The target is the central glycolytic genes regulator.

Target sequence: MLSVIEKVAPDIFQTLKRRYHILKQIEKSGPIGRRSLAGRLGFTERILRSEVEILRNQGLIKISSAGMECTSSGIEIYRQLERMMGQHVRSKDQETRLAHTLKISHCIIVPGNSDEDTRILEDMGHAAIKALDFLLPVGKNVVAVMGGTTMVEVAHAMDEKFGENRQLLFVPARGGLGESVDIQANVIAETMARKSGGKSRALYAPDHVRSDTYSLLSEEPEIKETLQLVENASLVLYSIGSAFEMAERRGMNDAKLRLLKEKNAIAEAFGEFVNPKGEIVYKLSRIGLQSSQMGRIPHVVAVAGGRRKAKAIEAYVKTVPPHTWLVTDEAAANEILNGGNPLK

Starting minibinder sequence: MSDEERDRRFREKIEDLEYELEALKHYQRGLKKQFKRLKRRIRRSGNGDNEEKLELVQALKDYAMERVREAIRRVERRLEEARRRYRRFRRRRR

Predicted starting complex, target first:
């Protein structure tokens, strides 16, 4: 409900949000003076005076020589308003803080910790589809997708409503033969197509080949066409994984695992392993979209969560375009924002 | 959670696994066709290293096909398990 009101009538929503913050602070700290309240809320005294007078006229606050206090009616209305708005407002403030910290355009934070409850992955999947629905125009769109367990949940959240008034083509962002993550990208693309009423196109090319075999494969008409579609995608959708979890899933040998450890790899996406500074320290041989090309893709959406992935998310996001959207959970967001301190 | 909501979640899980299985089988068929086309093209090219290229491509095909078969078997087992759980749930509802 509140998200709908915010979209349809942002001015009404901002007025409600202002009055909610005013009532909250007066209830918490009353009796409180107008100058002190303005300072705490970051409002001008002029704006606050207007809002306070409205709340007083409605019988929600009273003013005395000691300052402003909630009335009994004001306390009851505030409690109802807190139940309705409190989580939404706190969530939106955290999304803004996280996006600023990560230097990206937008974050969506679902409640919970996907490390502890796999149903949070479903919630992140639905949030990702809502992000895609907001970002993608009607008509023809190409969506490049990666594999991963988080991406499976995004595919399951897809529905026919998202496909209405759209001509969707889903493609895997990278090639891959024989690794389960890379096979997943093709399956995820097909699943999203079937669930949305769109189409898909698989990429039947190995991720790691000799250069002469790569030339042969890339000249195949279907492969060539799919590579062009990926490069010109409307949106790329992917997940960020922990470096060693992804290295194990890819079956990397002991020499490669030692290299990743020596180079302090912490995160992986697109076959690129990065250290905590966001520097690529190892890169798998690749057919398909490269991370350096993401800046040219109009819309970039990453989906990753869980407390254990927080450091990996923070590291990898240093490499992404500024227009990236991140869908994550509260546990990862708190870890990134508070450095592991749950009280901040 | 209500019995109706739980029933819906069972059906959705089964449907999701059915989508995944069908997508894997479609991918398998396309993979086979793509490698068949590639091998025909290599044979017709008349290049002196055709046999080396064909051996590499065949090894890559065999590897990829086995991995896809393993993925299909995994999803088939998960689907069978999900169907068993749903049948048990339905019996309890009566």
């Amino acid at each position: 409900m509140l998200s709908v009101i915010e979209k349809v009538a942002p001015d009404i929503f901002q007025t409600l949000k202002r009055r909610y913050h005013i009532l909250k602070q007066i209830e918490k700290s009353g009796p409180i003076g107008r100058r002190s309240l303005a300072g705490r809320l970051g409002f001008t005294e002029r704006i606050l005076r207007s809002e306070v007078e409205i709340l007083r006229n409605q019988g929600l606050i009273k003013i005395s020589s000691a300052g402003m206090e909630c009335t009994s009616s004001g306390i009851e209305i505030y409690r109802q308003l807190e139940r309705m708005m409190g989580q939404h407002v706190r969530s939106k403030d955290q999304e803004t803080r996280l996006a600023h910290t990560l230097k990206i355009s937008h974050c969506i934070i679902v409640p919970g910790n996907s490390d502890e409850d796999t149903r949070i992955l479903e919630d992140m999947g639905h949030a990702a589809i809502k992000a895609l629905d907001f970002l993608l125009p009607v008509g023809k769109n190409v969506v490049a997708v990666m594999g991963g367990t988080t991406m499976v949940e995004v595919a399951h959240a897809m529905d026919e409503k998202f496909g209405e008034n759209r001509q969707l083509l889903f493609v895997p962002a990278r090639g891959g033969l024989g690794e389960s993550v890379d096979i997943q990208a093709n399956v995820i693309a097909e699943t999203m197509a079937r669930k949305s009423g769109g189409k898909s196109r698989a990429l039947y090319a190995p991720d790691h080949v000799r250069s002469d075999t790569y030339s042969l494969l890339s000249e195949e008409p279907e492969i060539k066409e799919t590579l062009q579609l990926v490069e010109n995608a409307s949106l790329v959708l992917y997940s960020i994984g922990s470096a060693f979890e992804m290295a194990e899933r890819r079956g990397m040998n002991d020499a490669k695992l030692r290299l990743l450890k020596e180079k302090n790899a912490i995160a992986e996406a697109f076959g690129e392993f990065v250290n905590p500074k966001g520097e690529i320290v190892y890169k798998l041989s690749r057919i398909g979209l490269q991370s350096s090309q993401m800046g040219r893709i109009p819309h970039v959406v990453a989906v990753a969560g869980g407390r254990r992935k927080a450091k990996a998310i923070e590291a990898y996001v240093k490499t992404v375009p500024p227009h990236t959207w991140l869908v994550t959970d509260e546990a990862a967001a708190n870890e990134i924002l508070n450095g592991g301190n749950p009280l901040k | 959670m209500s019995d109706e909501e739980r029933d819906r979640r069972f059906r959705e899980k089964i449907e999701d696994l059915e989508y995944e299985l069908e997508a894997l089988k479609h991918y398998q068929r396309g993979l086979k066709k793509q490698f068949k086309r590639l091998k025909r093209r290599i044979r017709r090219s008349g290049n002196g290293d055709n046999e080396e290229k064909l051996e590499l491509v065949q090894a890559l095909k065999d590897y990829a096909m086995e991995r896809v078969r393993e993925a299909i078997r995994r999803v088939e087992r998960r689907l069978e398990e999900a169907r068993r759980r749903y049948r048990r749930f339905r019996r309890r509802r009566r």

All structures and outcomes here are computed predictions; no binding has been measured.

## Mutant 1: position 23

We begin with A to E at binder position 23. Predicted affinity for the target: greatly worsened. In the binder's first helix, A23 rests against target V187 and E190. Glutamate only grazes V187, and the damage spreads: binder R9 loses its salt bridge to target E122, and binder D16 leaves target H156. A long, negative side chain probably fits poorly beside the acidic E190. The starting design remains the reference, our best design so far.

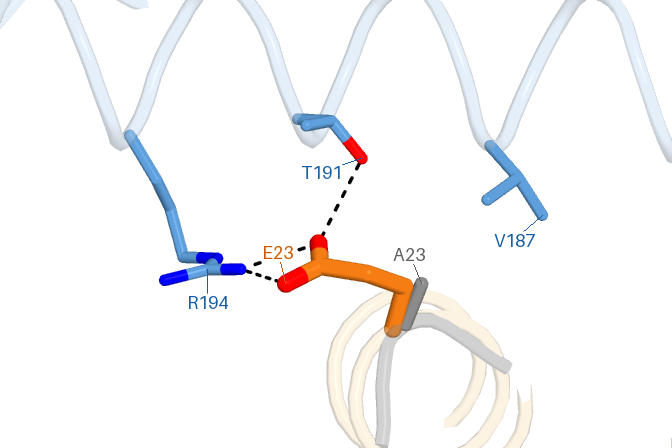
A to E at position 23 near target V187, T191 and R194, with the old binder overlaid on the new pose (old side chain gray, new orange, target residues blue). Here and below, any dashes link polar atoms that lie close in one sampled model; the text follows the consensus of the predictions, so the two can differ.

## Mutant 2: positions 20 and 42

Following E to P at position 20 and I to V at position 42, computed affinity turns out lower. Binder E20 lies against target V187, whereas proline only brushes V187 and T191. Further along the first helix, the shorter valine gives up isoleucine's contact with target L216. Proline lacks the backbone NH that a helix needs, making it a plausible culprit, but the mutations are not tested separately.

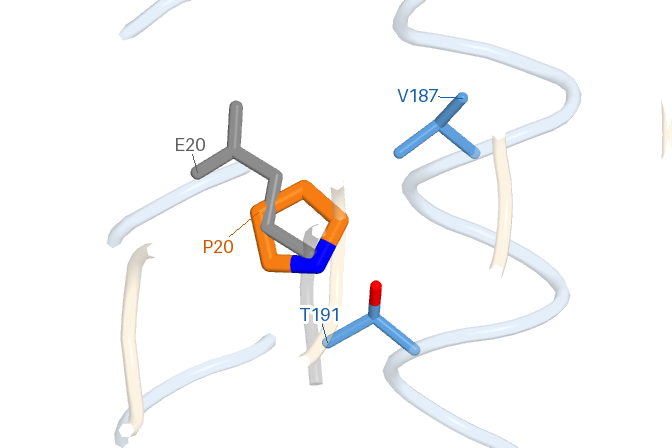
E to P at position 20, with target V187 and T191.

## Mutant 3: positions 31 and 41

For this binder, L to K at position 31 with R to Y at position 41 is predicted to hinder binding. Lysine keeps leucine's contact with target Y204. Tyrosine trades arginine's salt bridge to target E220 for packing along E219, E220 and P221 and a hydrogen bond to the E219 backbone. The lost charge pair may outweigh these additions, or lysine may suit position 31 poorly.

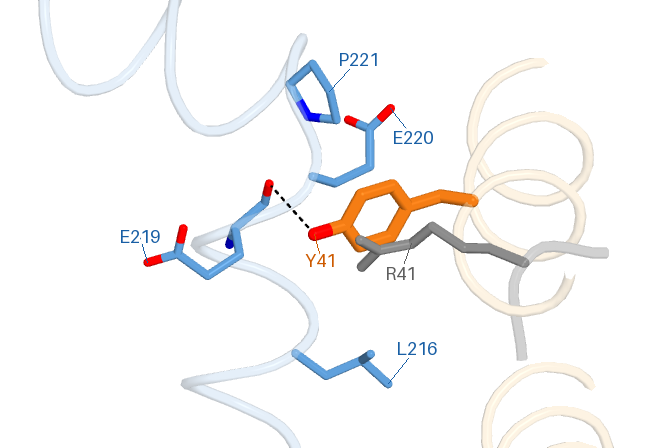
R to Y at position 41, with target L216, E219, E220 and P221.

## Mutant 4: positions 16 and 19

Next come D to N at position 16 and Y to I at position 19. Modelled affinity: improved. Asparagine stays against target H156 and replaces the salt bridge to K195 with a hydrogen bond. Isoleucine retains tyrosine's contacts with target R194 and K195 and adds T191, although binder H26 loses its hydrogen bond to target E190. A compact hydrophobic side chain may fit this target helix better, but either mutation could be responsible. Both enter the new reference.

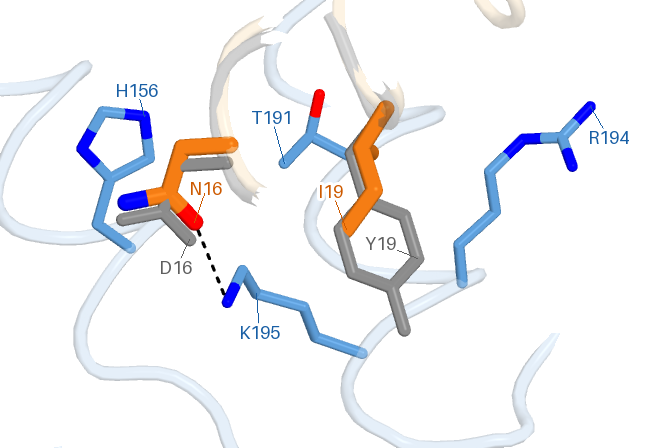
Y to I at position 19 and D to N at position 16, with target H156, T191, R194 and K195.

## Mutant 5: position 27

Predicted affinity following Y to F at position 27 is essentially unchanged. Removing the hydroxyl removes a hydrogen bond to the backbone of target G176. The ring still sits against target N186, A202 and Y204 and now meets L177, suggesting that the hydroxyl is dispensable. The reference keeps tyrosine.

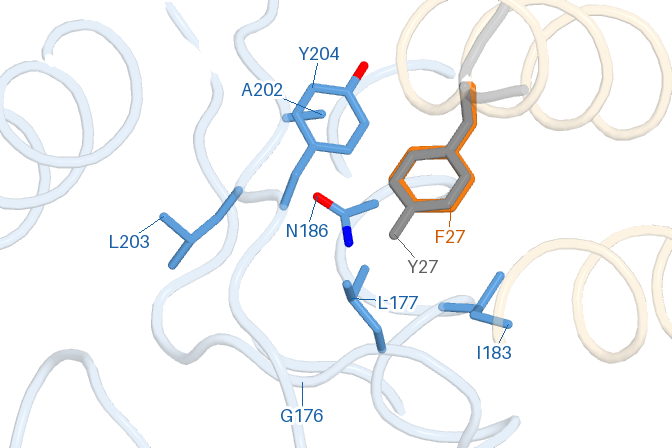
Y to F at position 27, with target G176, L177, I183, N186, A202, L203 and Y204.

## Mutant 6: position 63

In the second helix, Y to Q at position 63 is computed to be about neutral for binding. Tyrosine leans on G178 in a target loop, while glutamine finds no lasting partner. That contact apparently contributes little. The reference stands.

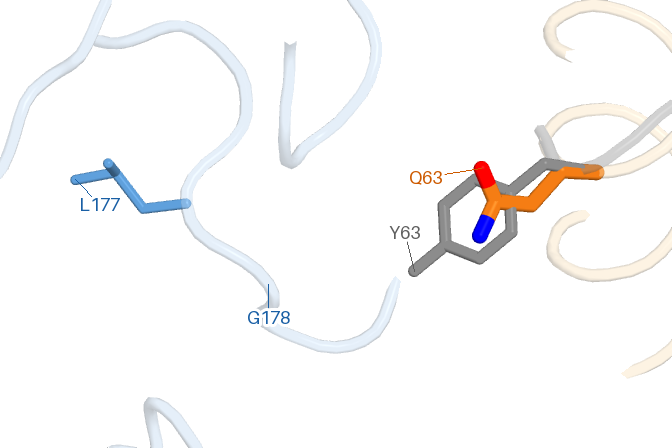
Y to Q at position 63, with target L177 and G178.

## Mutant 7: positions 27 and 35

Now take Y to E at position 27 and F to L at position 35. Expected affinity: worsened. Glutamate hydrogen-bonds to target Q184 and N186 but loses tyrosine's contacts with A202 and the G176 backbone. Leucine drops phenylalanine's faint contact with target L177. Since phenylalanine is tolerated at position 27, losing the ring there is a reasonable explanation, though position 35 may contribute. Neither mutation is kept.

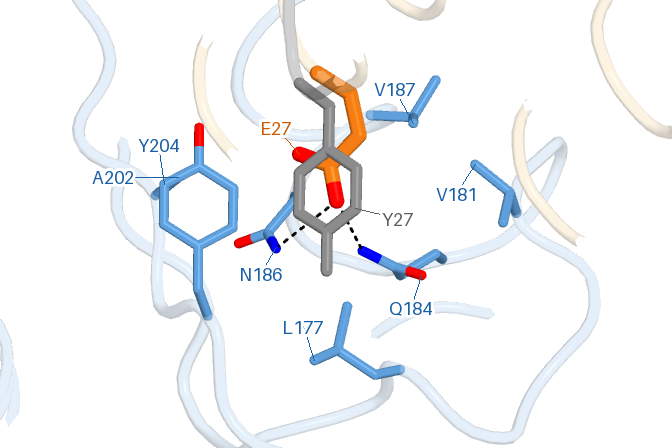
Y to E at position 27, with target L177, V181, Q184, N186, V187, A202 and Y204.

## Mutant 8: positions 23 and 35

After A to V at position 23 and F to Y at position 35, modelled affinity comes out about the same. Valine preserves alanine's packing with target V187 and E190 and reaches R194, while tyrosine hydrogen-bonds to the backbone of target Y204. Losses elsewhere, including binder I19 against target T191, may offset the gains. Tolerance of valine suggests that glutamate's problem at position 23 is charge or length. The reference is retained.

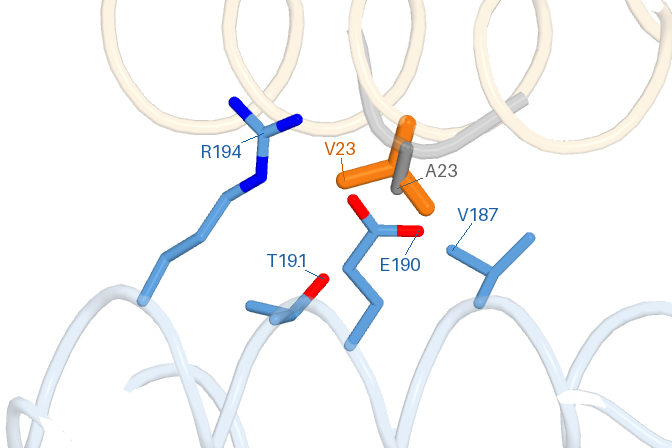
A to V at position 23, with target V187, E190, T191 and R194.

## Mutant 9: positions 53 and 60

Together, K to S at position 53 and L to F at position 60 are predicted to leave binding much as it is. Serine loses lysine's contact with target L216, and phenylalanine covers target L177 and P206 as leucine does. This part of the second helix seems to accept a larger hydrophobic group, but neither mutation carries forward.

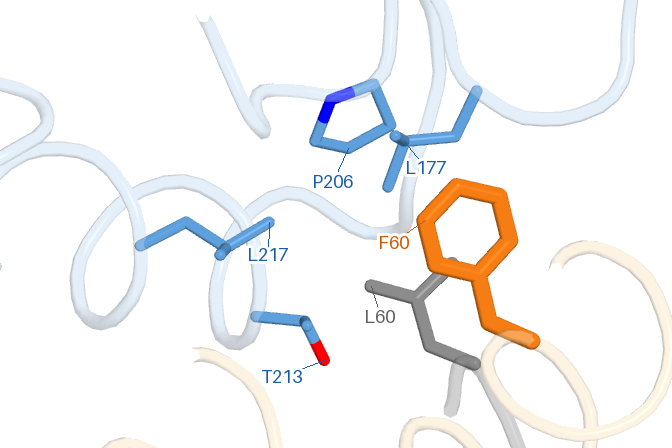
L to F at position 60, with target L177, P206, T213 and L217.

## Mutant 10: positions 37 and 57

Consider R to G at position 37 and V to Y at position 57. Computed affinity: roughly maintained. Glycine gives up the salt bridge to target E222. Valine only skims target L216, whereas tyrosine settles against L217. The effects may cancel, or both may be small. We keep the reference.

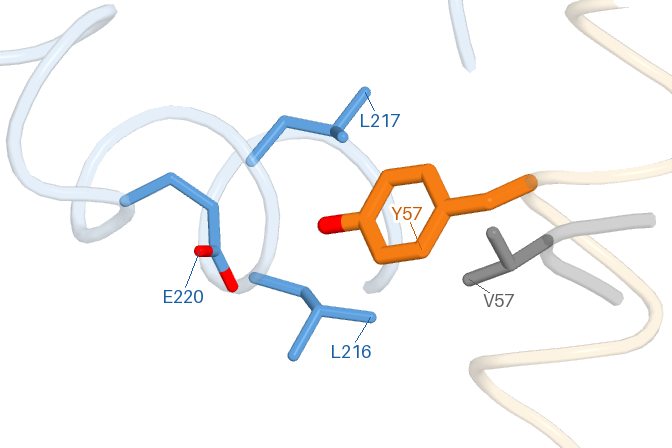
V to Y at position 57, with target L216, L217 and E220.

## Mutant 11: positions 22 and 34

With E to D at position 22 and Q to S at position 34, predicted affinity turns out similar. Either acid at position 22 hardly reaches target R194. Serine still touches target Y204 but loses glutamine's packing with I223 and hydrogen bond to E220, so these appear nonessential. The reference does not change.

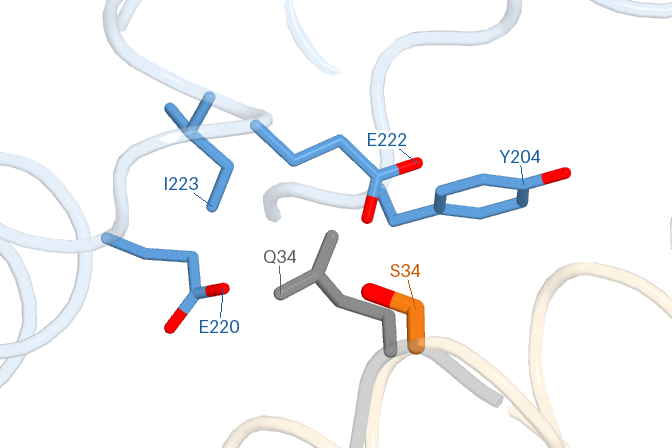
Q to S at position 34, with target Y204, E220, E222 and I223.

## Mutant 12: position 74

For this binder, R to K at position 74 is modelled as roughly neutral. Arginine, in the second helix, makes only glancing contact with target S180, and lysine makes none that persists. This fits a peripheral position where the charge is preserved. The reference keeps arginine.

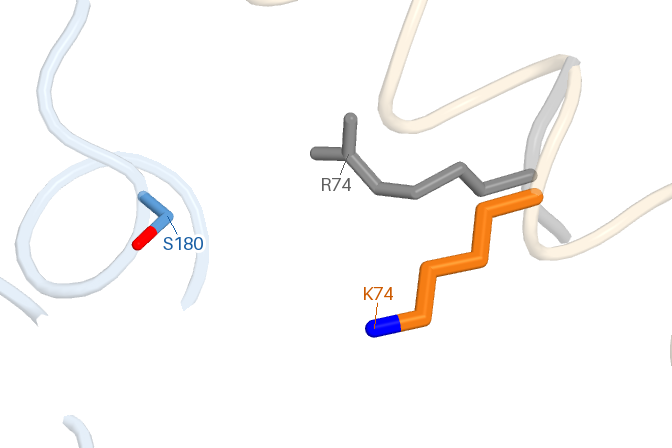
R to K at position 74, with target S180.

## Mutant 13: position 24

Here we have L to A at position 24. Predicted affinity: improved. Both side chains contact target V187. Elsewhere, binder L56 meets target D212, binder I42 leaves target L216, and binder R9 approaches the like-charged target R119. These contacts do not clearly explain the gain; perhaps a smaller side chain lets the first helix seat more comfortably. This mutant becomes the reference.

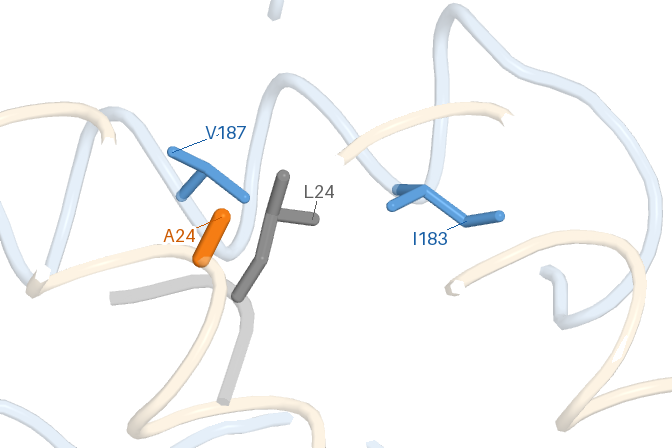
L to A at position 24, with target I183 and V187.

## Mutant 14: position 63

Expected affinity following Y to N at position 63 is about unchanged. Tyrosine's packing against target G178 gives way to light contact with L177 and G178, while binder L38 and I42 pick up target L216. As with glutamine, the ring seems unnecessary here. The mutation is not adopted.

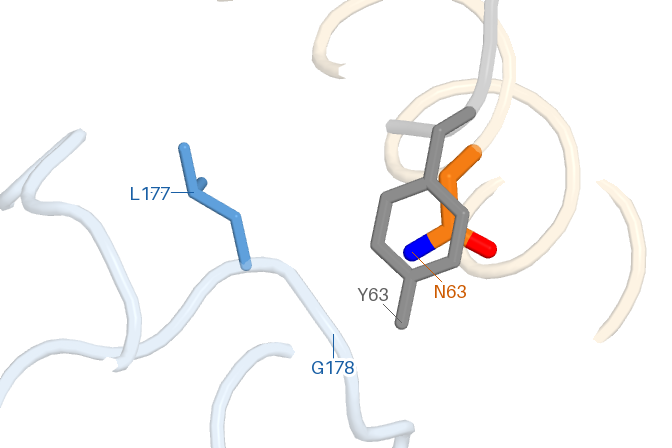
Y to N at position 63, with target L177 and G178.

## What the target asks of a binder

The best design is mutant 13, carrying D to N at position 16, Y to I at position 19 and L to A at position 24. It is predicted to bind far better than the start, with a confidently modelled interface.

Final sequence: MSDEERDRRFREKIENLEIELEAAKHYQRGLKKQFKRLKRRIRRSGNGDNEEKLELVQALKDYAMERVREAIRRVERRLEEARRRYRRFRRRRR

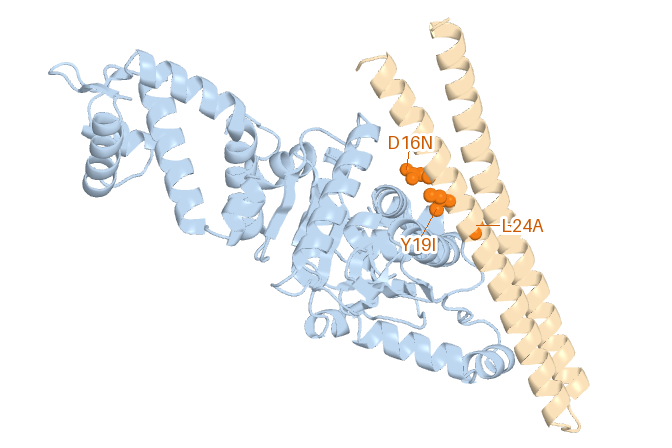
The final complex, with the target pale blue, the binder pale orange and side chains that differ from the start as orange spheres.

The predictions favor an interface carried mainly by the binder's first helix. They prefer asparagine at position 16 paired with isoleucine at 19, facing target H156, T191, R194 and K195. Near target V187 and E190, they favor small nonpolar side chains: alanine at 24, and alanine or possibly valine at 23. Position 27 appears to need an aromatic ring against target N186, A202 and Y204. Leucine at 31 and arginine at 41, which pairs with target E220, are worth keeping, though they are only tested together. The second helix is more permissive at the positions tried.

Above all, the predictions argue against glutamate at position 23. With less certainty, because each comes with another mutation, they also disfavor proline at 20 and glutamate at 27.